Mutating a nanobody against an ABM domain-containing protein

The target is an ABM domain-containing protein from the Terrabacteria group: MPFMIRFDQGTVTVEQYHAINQGLEDAGQGNPVGREYHVGYIEDDGRLSVVDIWDSMENFETFGETLLPVLEAVGADAGEPRILPVDNIILGQ

The starting nanobody, numbered sequentially rather than by an antibody scheme, is: EVQLVESGGGVVQPGGSLRLSCVASRILVSMAIMAWYRQTPGNQRDWLATIFIKGLTMYADSVKGRFTVSRDNAKNTVYLQMNSLRPEDTALYYCRDRLNDYWGQGTLVTVSS

This is the structural model for those sequences.
């Protein structure tokens, strides 16, 4: 069952988001196994939020072993992830 | 139906420690995503820590380095070790099964001189 993981409770800046992405690429996790979709989007106040679609919680947790040290190194506070089961995905054209 | 029962709360002086327990029934904590929250008078429920299925732990910045979430699968229990307690840690503490959205009844922690 796919899950949506939403990081919208933190204080990540756009600059931090790009540094996080670079740290993940440097660790070989730029395209992690099981992440089907990733959206970084900008809130009205300029903070960066993320929506991910993961094929399983196990794959997300494995990715988390790389993500958390990268967040720490950047000094980013991603907040509590929201974890939501996915009912349906309809792809665009 | 899932039941979560918190215990271990009490009165402690600033700088002290407490260990909270959350005993689960009808789920295995080893296969759950378990989290701790606290609520102060003012009706705010703040996330503190999460332990994921394979044991990954994640913390709110406000408690990182002072609080540790862990579990004992044989006892079907999740723990919150709270060190270096401060008066602002005074709250009702809850555990939660994130995937099934079940909450415990809470255990009260009071930090005062």
């Amino acid at each position: 069952m796919p899950f949506m993981i939403r990081f919208d409770q933190g204080t990540v800046t756009v600059e931090q988001y790009h540094a996080i992405n670079q740290g993940l690429e440097d660790a070989g996790q730029g395209n992690p196994v099981g992440r089907e979709y990733h959206v970084g989007y900008i809130e009205d106040d300029g903070r960066l939020s993320v929506v991910d679609i993961w094929d399983s919680m196990e794959n997300f947790e494995t990715f988390g072993e790389t993500l958390l040290p990268v967040l720490e190194a950047v000094g980013a506070d991603a907040g509590e992830p929201r974890i939501l089961p996915v009912d349906n995905i309809i792809l665009g054209q | 139906e899932v039941q979560l029962v918190e215990s271990g709360g009490g009165v402690v002086q600033p700088g002290g420690s407490l260990r909270l327990s959350c005993v689960a029934s009808r789920i295995l904590v080893s296969m759950a995503i378990m989290a701790w929250y606290r609520q102060t008078p003012g009706n705010q429920r703040d996330w503190l820590a999460t332990i994921f299925i394979k044991g990954l732990t994640m913390y709110a910045d406000s408690v990182k380095g002072r609080f540790t979430v862990s579990r004992d699968n044989a006892k079907n229990t999740v723990y919150l070790q709270m060190n270096s307690l401060r008066p602002e840690d005074t709250a009702l503490y809850y555990c939660r099964d994130r995937l099934n959205d079940y909450w415990g009844q809470g255990t009260l922690v009071t930090v005062s001189s």

Every structure here is computed, and every effect rests on a model's assessment of the predicted interface rather than on a measurement.

Does p.Ile53Lys, in the nanobody's CDR2 loop, cost us anything in binding? Prediction: yes, much of the binding is lost. The original isoleucine hydrogen-bonds through its backbone to target Glu61, while the mutant cannot be placed on the target with confidence. A nearby glutamate is apparently not enough to make lysine welcome here.

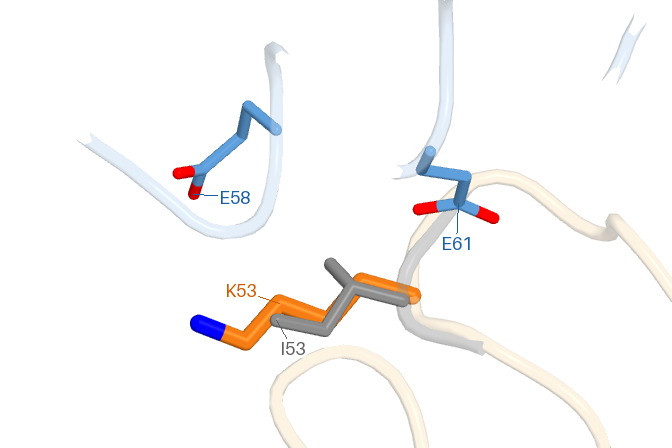
The p.Ile53Lys mutant laid onto the starting pose, with the old side chain gray, the new one orange, and target Glu58 and Glu61 blue. The close-ups each come from a single predicted structure, whose polar contacts are dashed; only those that persist from model to model count as bonds in the text.

Is p.Ile53His a gain-of-affinity mutation? Prediction: no, it reduces affinity. The backbone hydrogen bond disappears, and histidine only grazes target Glu58 and Glu61. Binder Phe52 picks up a contact with target Ile83, but that does not compensate. Position 53 may prefer an aliphatic side chain to a polar one.

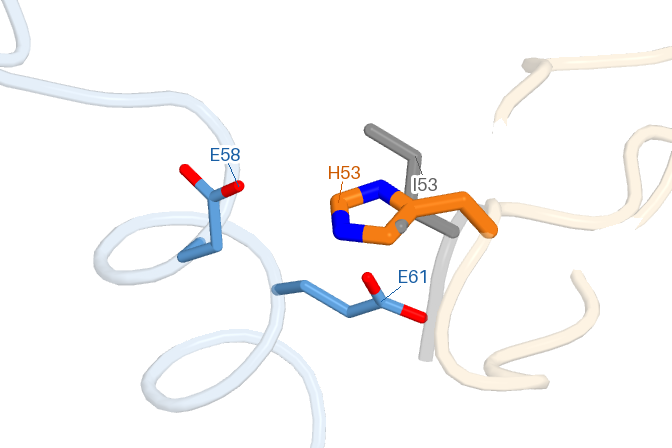
The p.Ile53His mutation beside target Glu58 and Glu61.

Is the CDR2 mutant p.Lys54Ala a worse binder than the parent sequence, our best design so far? Prediction: no, it is better, and it becomes the new parent. Alanine gives up lysine's hydrogen bond to target Thr62 but keeps the packing and backbone bond with Glu61. Binder Phe52 and Met58 gain contacts with target Ile83 and Phe7, respectively, while binder Lys64 loses its salt bridge to target Glu72. The smaller residue may let the hydrophobic surfaces settle together.

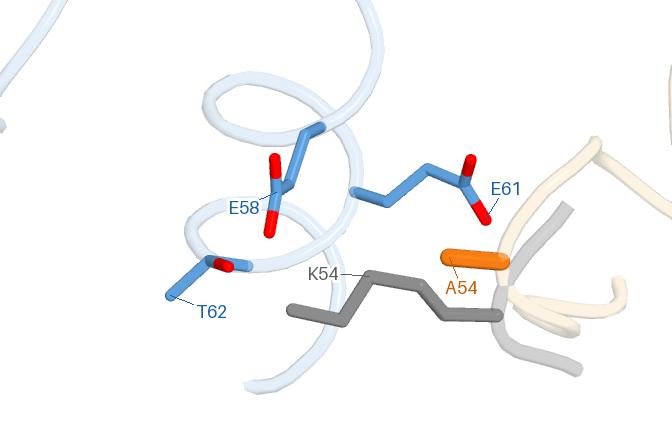
The p.Lys54Ala mutation with target Glu58, Glu61 and Thr62.

Does p.Ala32His, in CDR1, cost any binding? Prediction: yes, binding weakens. Neither residue makes a lasting contact with the target. Elsewhere, binder Trp47 gains packing against target Pro81, and binder Arg98 loses its packing against target Glu80. The effect may be indirect, as these contacts do not clearly explain it.

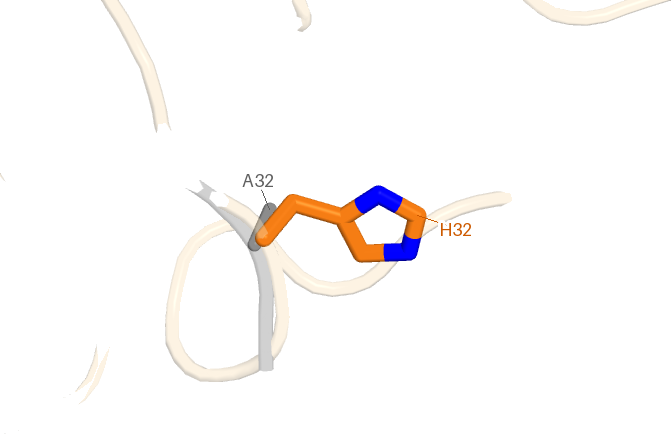
The p.Ala32His mutation, with no target residue near enough to draw.

Does p.Arg98Glu, in CDR3, raise affinity? Prediction: no, it reduces affinity sharply. Arginine lies against target Glu80, forms a salt bridge with it and hydrogen-bonds to the backbone of Pro81. The mutant docks differently, with its glutamate against target Pro69 and Ala73 and near the negative Glu72. Repulsion from target Glu80 plausibly disfavors the original arrangement.

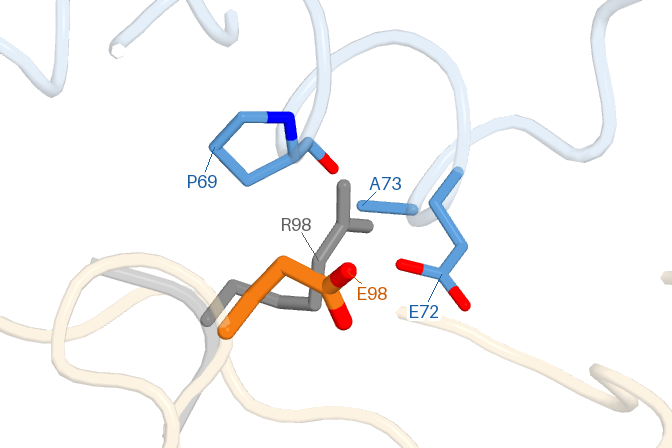
The p.Arg98Glu mutation with target Pro69, Glu72 and Ala73, the parent overlaid on the mutant's pose.

Is p.Ile33Thr + p.Ile53Trp + p.Leu56Asn + p.Arg96Lys, which spans all three CDRs, worse at binding than the parent sequence? Prediction: yes, far worse. In the parent, Ile33 rests on target Met57 and Ile83, Ile53 bonds to target Glu61, Leu56 lies along the target helix from Glu61 to Leu68, and Arg96 only brushes target Glu80. No reliable pose emerges for the mutant. Making hydrophobic contact residues polar is a plausible cause, but no single mutation can be blamed.

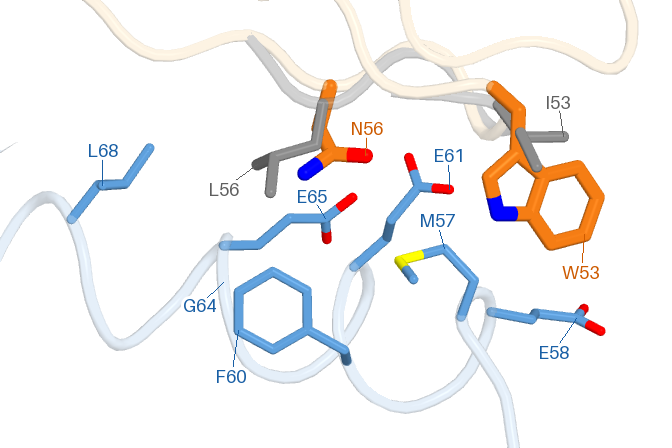
The p.Ile53Trp and p.Leu56Asn mutations laid onto the parent's pose, near target Met57, Glu61, Gly64 and Leu68.

Do we lose any binding with p.Phe52Gln in CDR2? Prediction: yes, a great deal. The phenylalanine ring bridges the target's helical Met57, Phe60 and Glu61 and its strand residue Ile83. With glutamine, the model finds no convincing placement. A flexible, polar amide probably cannot replace a broad ring on this largely hydrophobic patch.

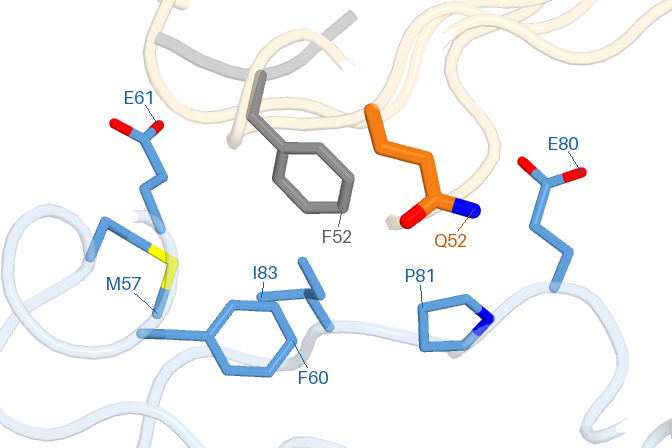
The p.Phe52Gln mutation among target Met57, Phe60, Glu61, Pro81 and Ile83.

Is p.Met31Asp + p.Ile53Leu + p.Thr57Lys + p.Arg98Val a gain-of-affinity combination? Prediction: yes, affinity improves, and all four mutations join Ala54 in the parent sequence. Val98 trades arginine's polar bonds to target Glu80 and Pro81 for packing against Ile83. Binder Leu53 keeps the backbone bond to target Glu61 and also reaches target Met57. Before and after, binder position 31 in CDR1 has no stable contact, and position 57 in CDR2 only skims target Leu68.

Around them, binder Trp47 and Phe52 now meet target Pro81, and binder Leu99 meets target Phe3. Broader hydrophobic contact may outweigh the lost salt bridge, though the credit belongs to the set as a whole.

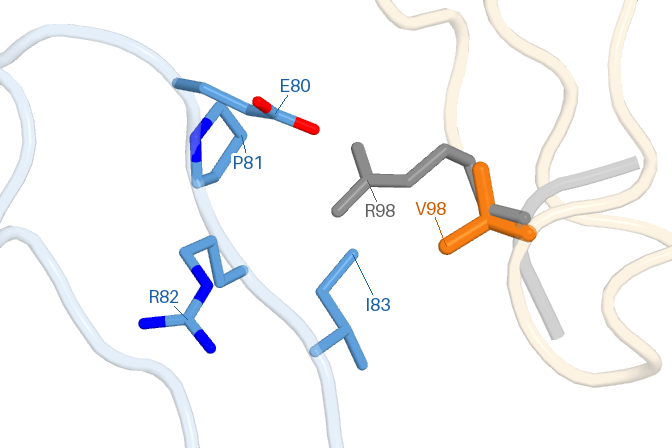
The p.Arg98Val mutation beside target Glu80, Pro81, Arg82 and Ile83.

Is the reversion p.Lys57Thr worse at binding than this new parent? Prediction: no, it is equivalent, and Lys57 stays. Either side chain makes only glancing contact with target Leu68, which suggests that the lysine is not essential to the preceding gain.

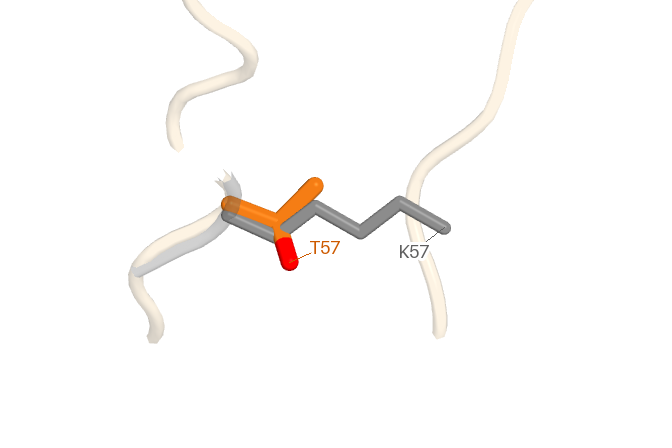
The p.Lys57Thr mutation, with no target residue within drawing range.

Does p.Leu56Phe, in CDR2, cost us any binding? Prediction: no, binding holds, and the parent keeps leucine. Both residues make a backbone bond to target Glu61 and sit against Glu61, Gly64 and Leu68. The ring also reaches target Phe60 and Glu65. There seems to be room for a larger hydrophobic group, but no reward for it.

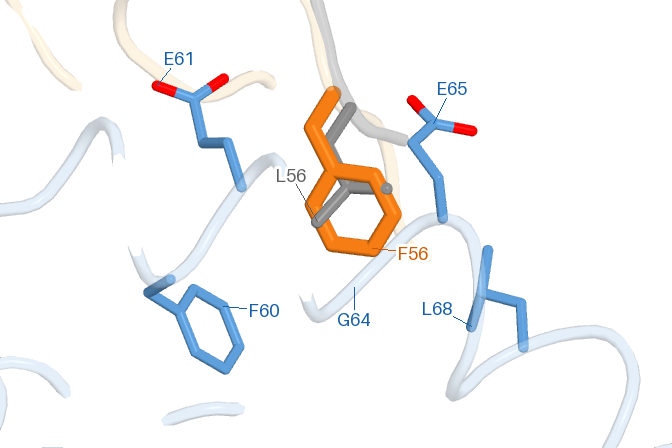
The p.Leu56Phe mutation with target Phe60, Glu61, Gly64, Glu65 and Leu68.

Does p.Phe52Pro + p.Ala54Ile + p.Gly55Asp + p.Leu56Val improve affinity? Prediction: no, affinity falls steeply. The parent's CDR2 holds target Glu61 through the backbone of residues 54 to 56, while Phe52 covers the neighboring hydrophobic patch. The mutant has no trustworthy pose. Losing the ring could be enough, although proline may also distort the loop and aspartate may repel target Glu61.

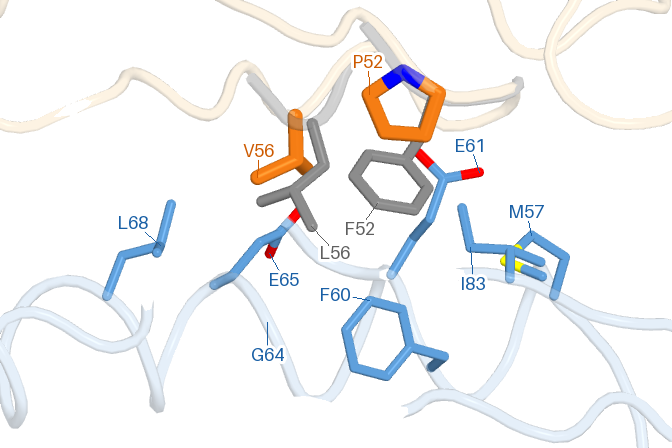
The p.Phe52Pro and p.Leu56Val mutations laid onto the parent's pose, with target Met57, Phe60, Glu61, Leu68 and Ile83.

Is p.Leu53Val a weaker binder than the parent sequence? Prediction: no, it is about the same, so Leu53 remains. The shorter valine no longer reaches target Met57 but preserves the backbone bond to Glu61. That bond seems to matter more than the extra reach.

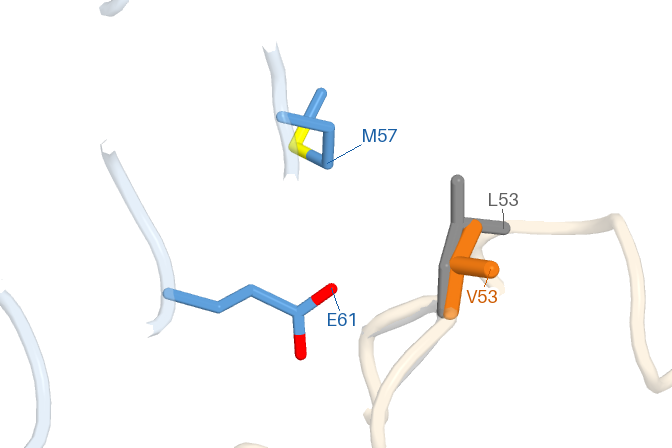
The p.Leu53Val mutation beside target Met57 and Glu61.

Is there a binding cost to p.Thr50Asn + p.Ala54Val + p.Lys57Asp + p.Leu99Asp, across CDR2 and CDR3? Prediction: yes, binding drops. Asp99 loses leucine's contacts with target Phe3 and Ile83. Binder Asn50 sits more firmly against target Pro81, Val54 adds packing to its backbone bond with target Glu61, and Asp57 still only grazes target Leu68. Binder Leu56 also gains target Phe60. Extra negative charge facing an acidic target may be responsible, but the individual effects cannot be separated.

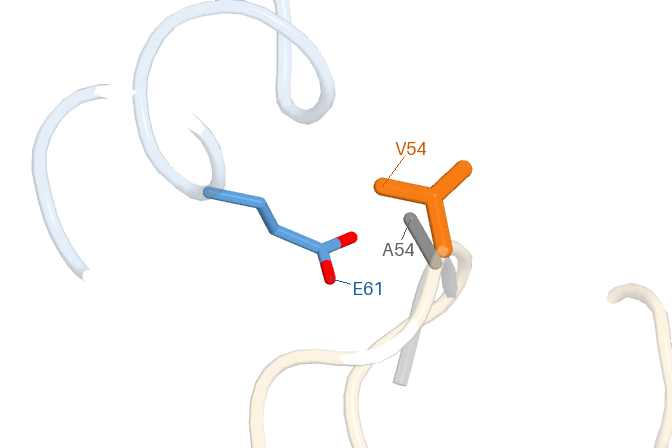
The p.Ala54Val mutation next to target Glu61.

Is p.Ala54Ser + p.Gly55Asp + p.Leu56Ile + p.Leu99Asn a gain-of-affinity mutant? Prediction: no, it greatly reduces affinity. The nanobody shifts, and residues 54 to 56 all lose their backbone bonds to target Glu61. Binder Ile56 lands on target Gln22, Ser54 brushes target Gln22 and Asp26, and Asp55 has no consistent partner. Binder Asn99 leaves target Phe3 and Ile83 for a faint contact with Ala27, and binder Leu53 leaves target Met57. Disrupting the hold on Glu61 is a likely cause, whichever mutations drive it.

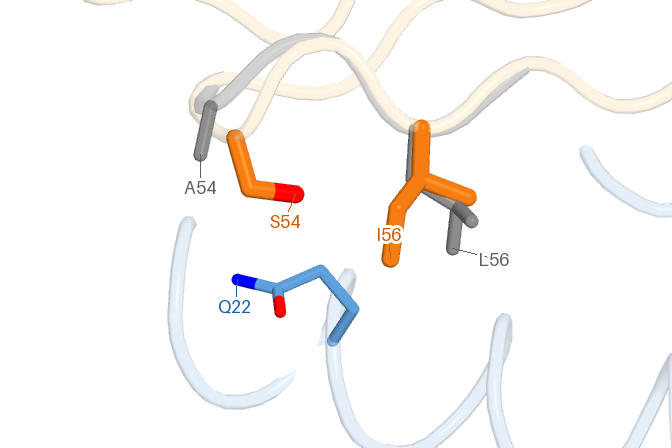
The p.Ala54Ser and p.Leu56Ile mutations with target Gln22, the parent overlaid on the mutant's pose.

Does p.Leu56Gly bind less well than the parent sequence? Prediction: yes, it is worse. Leucine's contacts with target Glu61, Gly64 and Leu68 vanish, and the pose moves. Binder Gly55 also loses its bond to target Glu61, and binder Met58 comes away from target Phe7. A substantial hydrophobic side chain here probably steadies the loop against the helix.

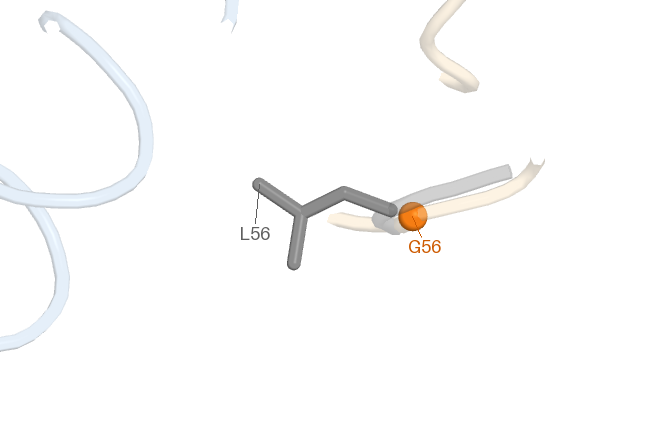
The p.Leu56Gly mutation, with the parent overlaid on the mutant's pose and no target residue close enough to draw.

Does the reversion p.Leu53Ile cost any binding? Prediction: no, binding holds, and the parent is unchanged. Like valine, isoleucine keeps the backbone bond to target Glu61 without packing against Met57. Since positions 53 and 57 can each be reverted, the earlier gain may come from Val98 or Asp31. Val98 touches the target and is the likelier source, but neither is tested alone.

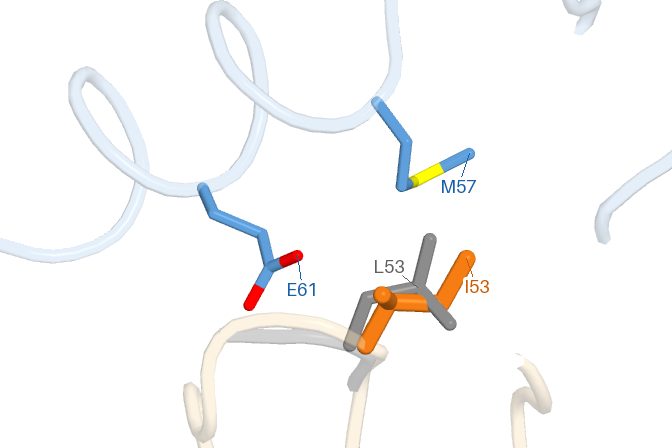
The p.Leu53Ile mutation with target Met57 and Glu61.

Is p.Gly55Lys, in CDR2, a gain-of-affinity mutation? Prediction: no, affinity is unchanged, and Gly55 stays. The backbone bond to target Glu61 survives, and binder Leu56 adds a contact with target Phe60. Glycine is apparently not required for this loop shape, but the lysine forms no salt bridge with the nearby target glutamates.

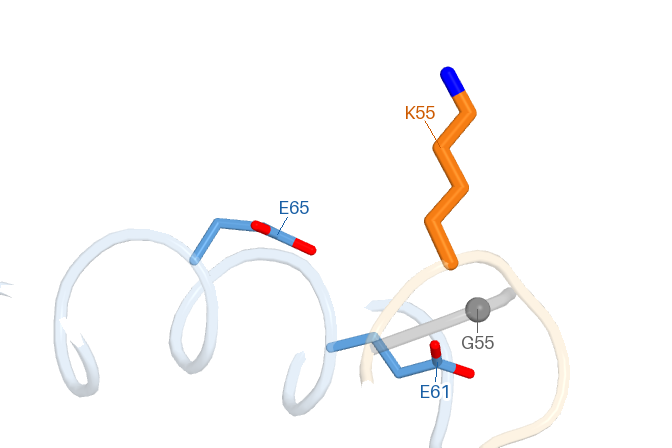
The p.Gly55Lys mutation near target Glu61 and Glu65.

Is the CDR3 mutant p.Leu99Thr worse at binding than the parent sequence? Prediction: no, it is equivalent, and Leu99 is retained. Threonine gives up the packing against target Phe3 and Ile83, while binder Thr50 settles against target Pro81. Leucine's contacts therefore look dispensable, so their loss alone is unlikely to explain the combined mutants that replace it.

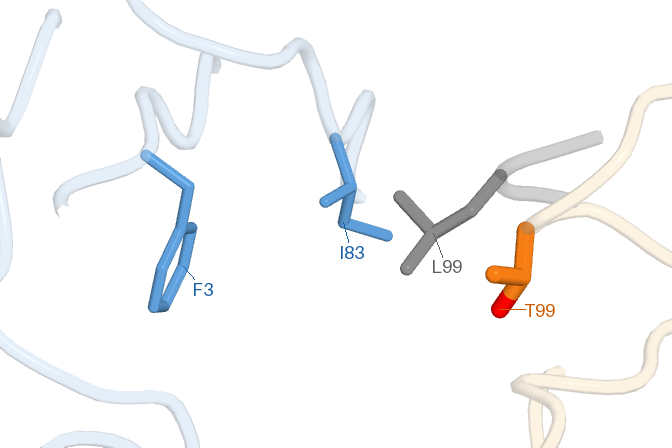
The p.Leu99Thr mutation with target Phe3 and Ile83.

The best design overall is p.Met31Asp + p.Ile53Leu + p.Lys54Ala + p.Thr57Lys + p.Arg98Val. Its interface is modelled with confidence, and it is predicted to bind far better than the starting nanobody.

Its sequence is: EVQLVESGGGVVQPGGSLRLSCVASRILVSDAIMAWYRQTPGNQRDWLATIFLAGLKMYADSVKGRFTVSRDNAKNTVYLQMNSLRPEDTALYYCRDVLNDYWGQGTLVTVSS

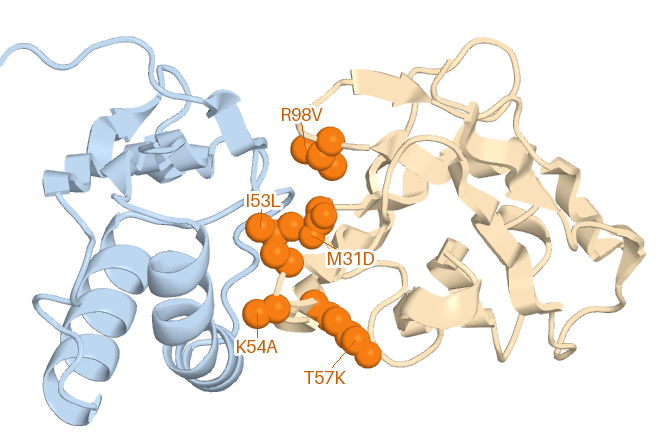
The whole final complex, with the target pale blue, the binder pale orange and the side chains that differ from the start as orange spheres.

For this target, the predictions favor a CDR2 loop whose backbone, from residue 53 to 56, hydrogen-bonds to target Glu61, with hydrophobic side chains on either side. Binder position 52 is best left as phenylalanine, covering target Met57, Phe60, Pro81 and Ile83. Binder position 56 suits leucine or phenylalanine along the helix, and position 53 suits leucine, isoleucine or valine. Alanine is preferred to lysine at 54.

Around that core, the favored design puts Ile33 against target Met57 and Ile83, Met58 against target Phe7, Leu68 and Pro81, and Val98 against target Ile83. Its framework Tyr37 and Trp47 meet the target loop around Glu80. None of these residues has its contribution isolated. There is some freedom at binder positions 55, which accepts lysine, and 57 and 99, which each accept threonine.

The predictions argue against glutamine at binder position 52, lysine or histidine at 53, glycine at 56, histidine at 32 and glutamate at 98. They also suggest caution with other acidic residues near target Glu61 and Glu80, although the evidence against binder Asp55 comes only from combined mutants. Above all, they favor keeping the hydrophobic patch covered and the CDR2 backbone bonded to target Glu61.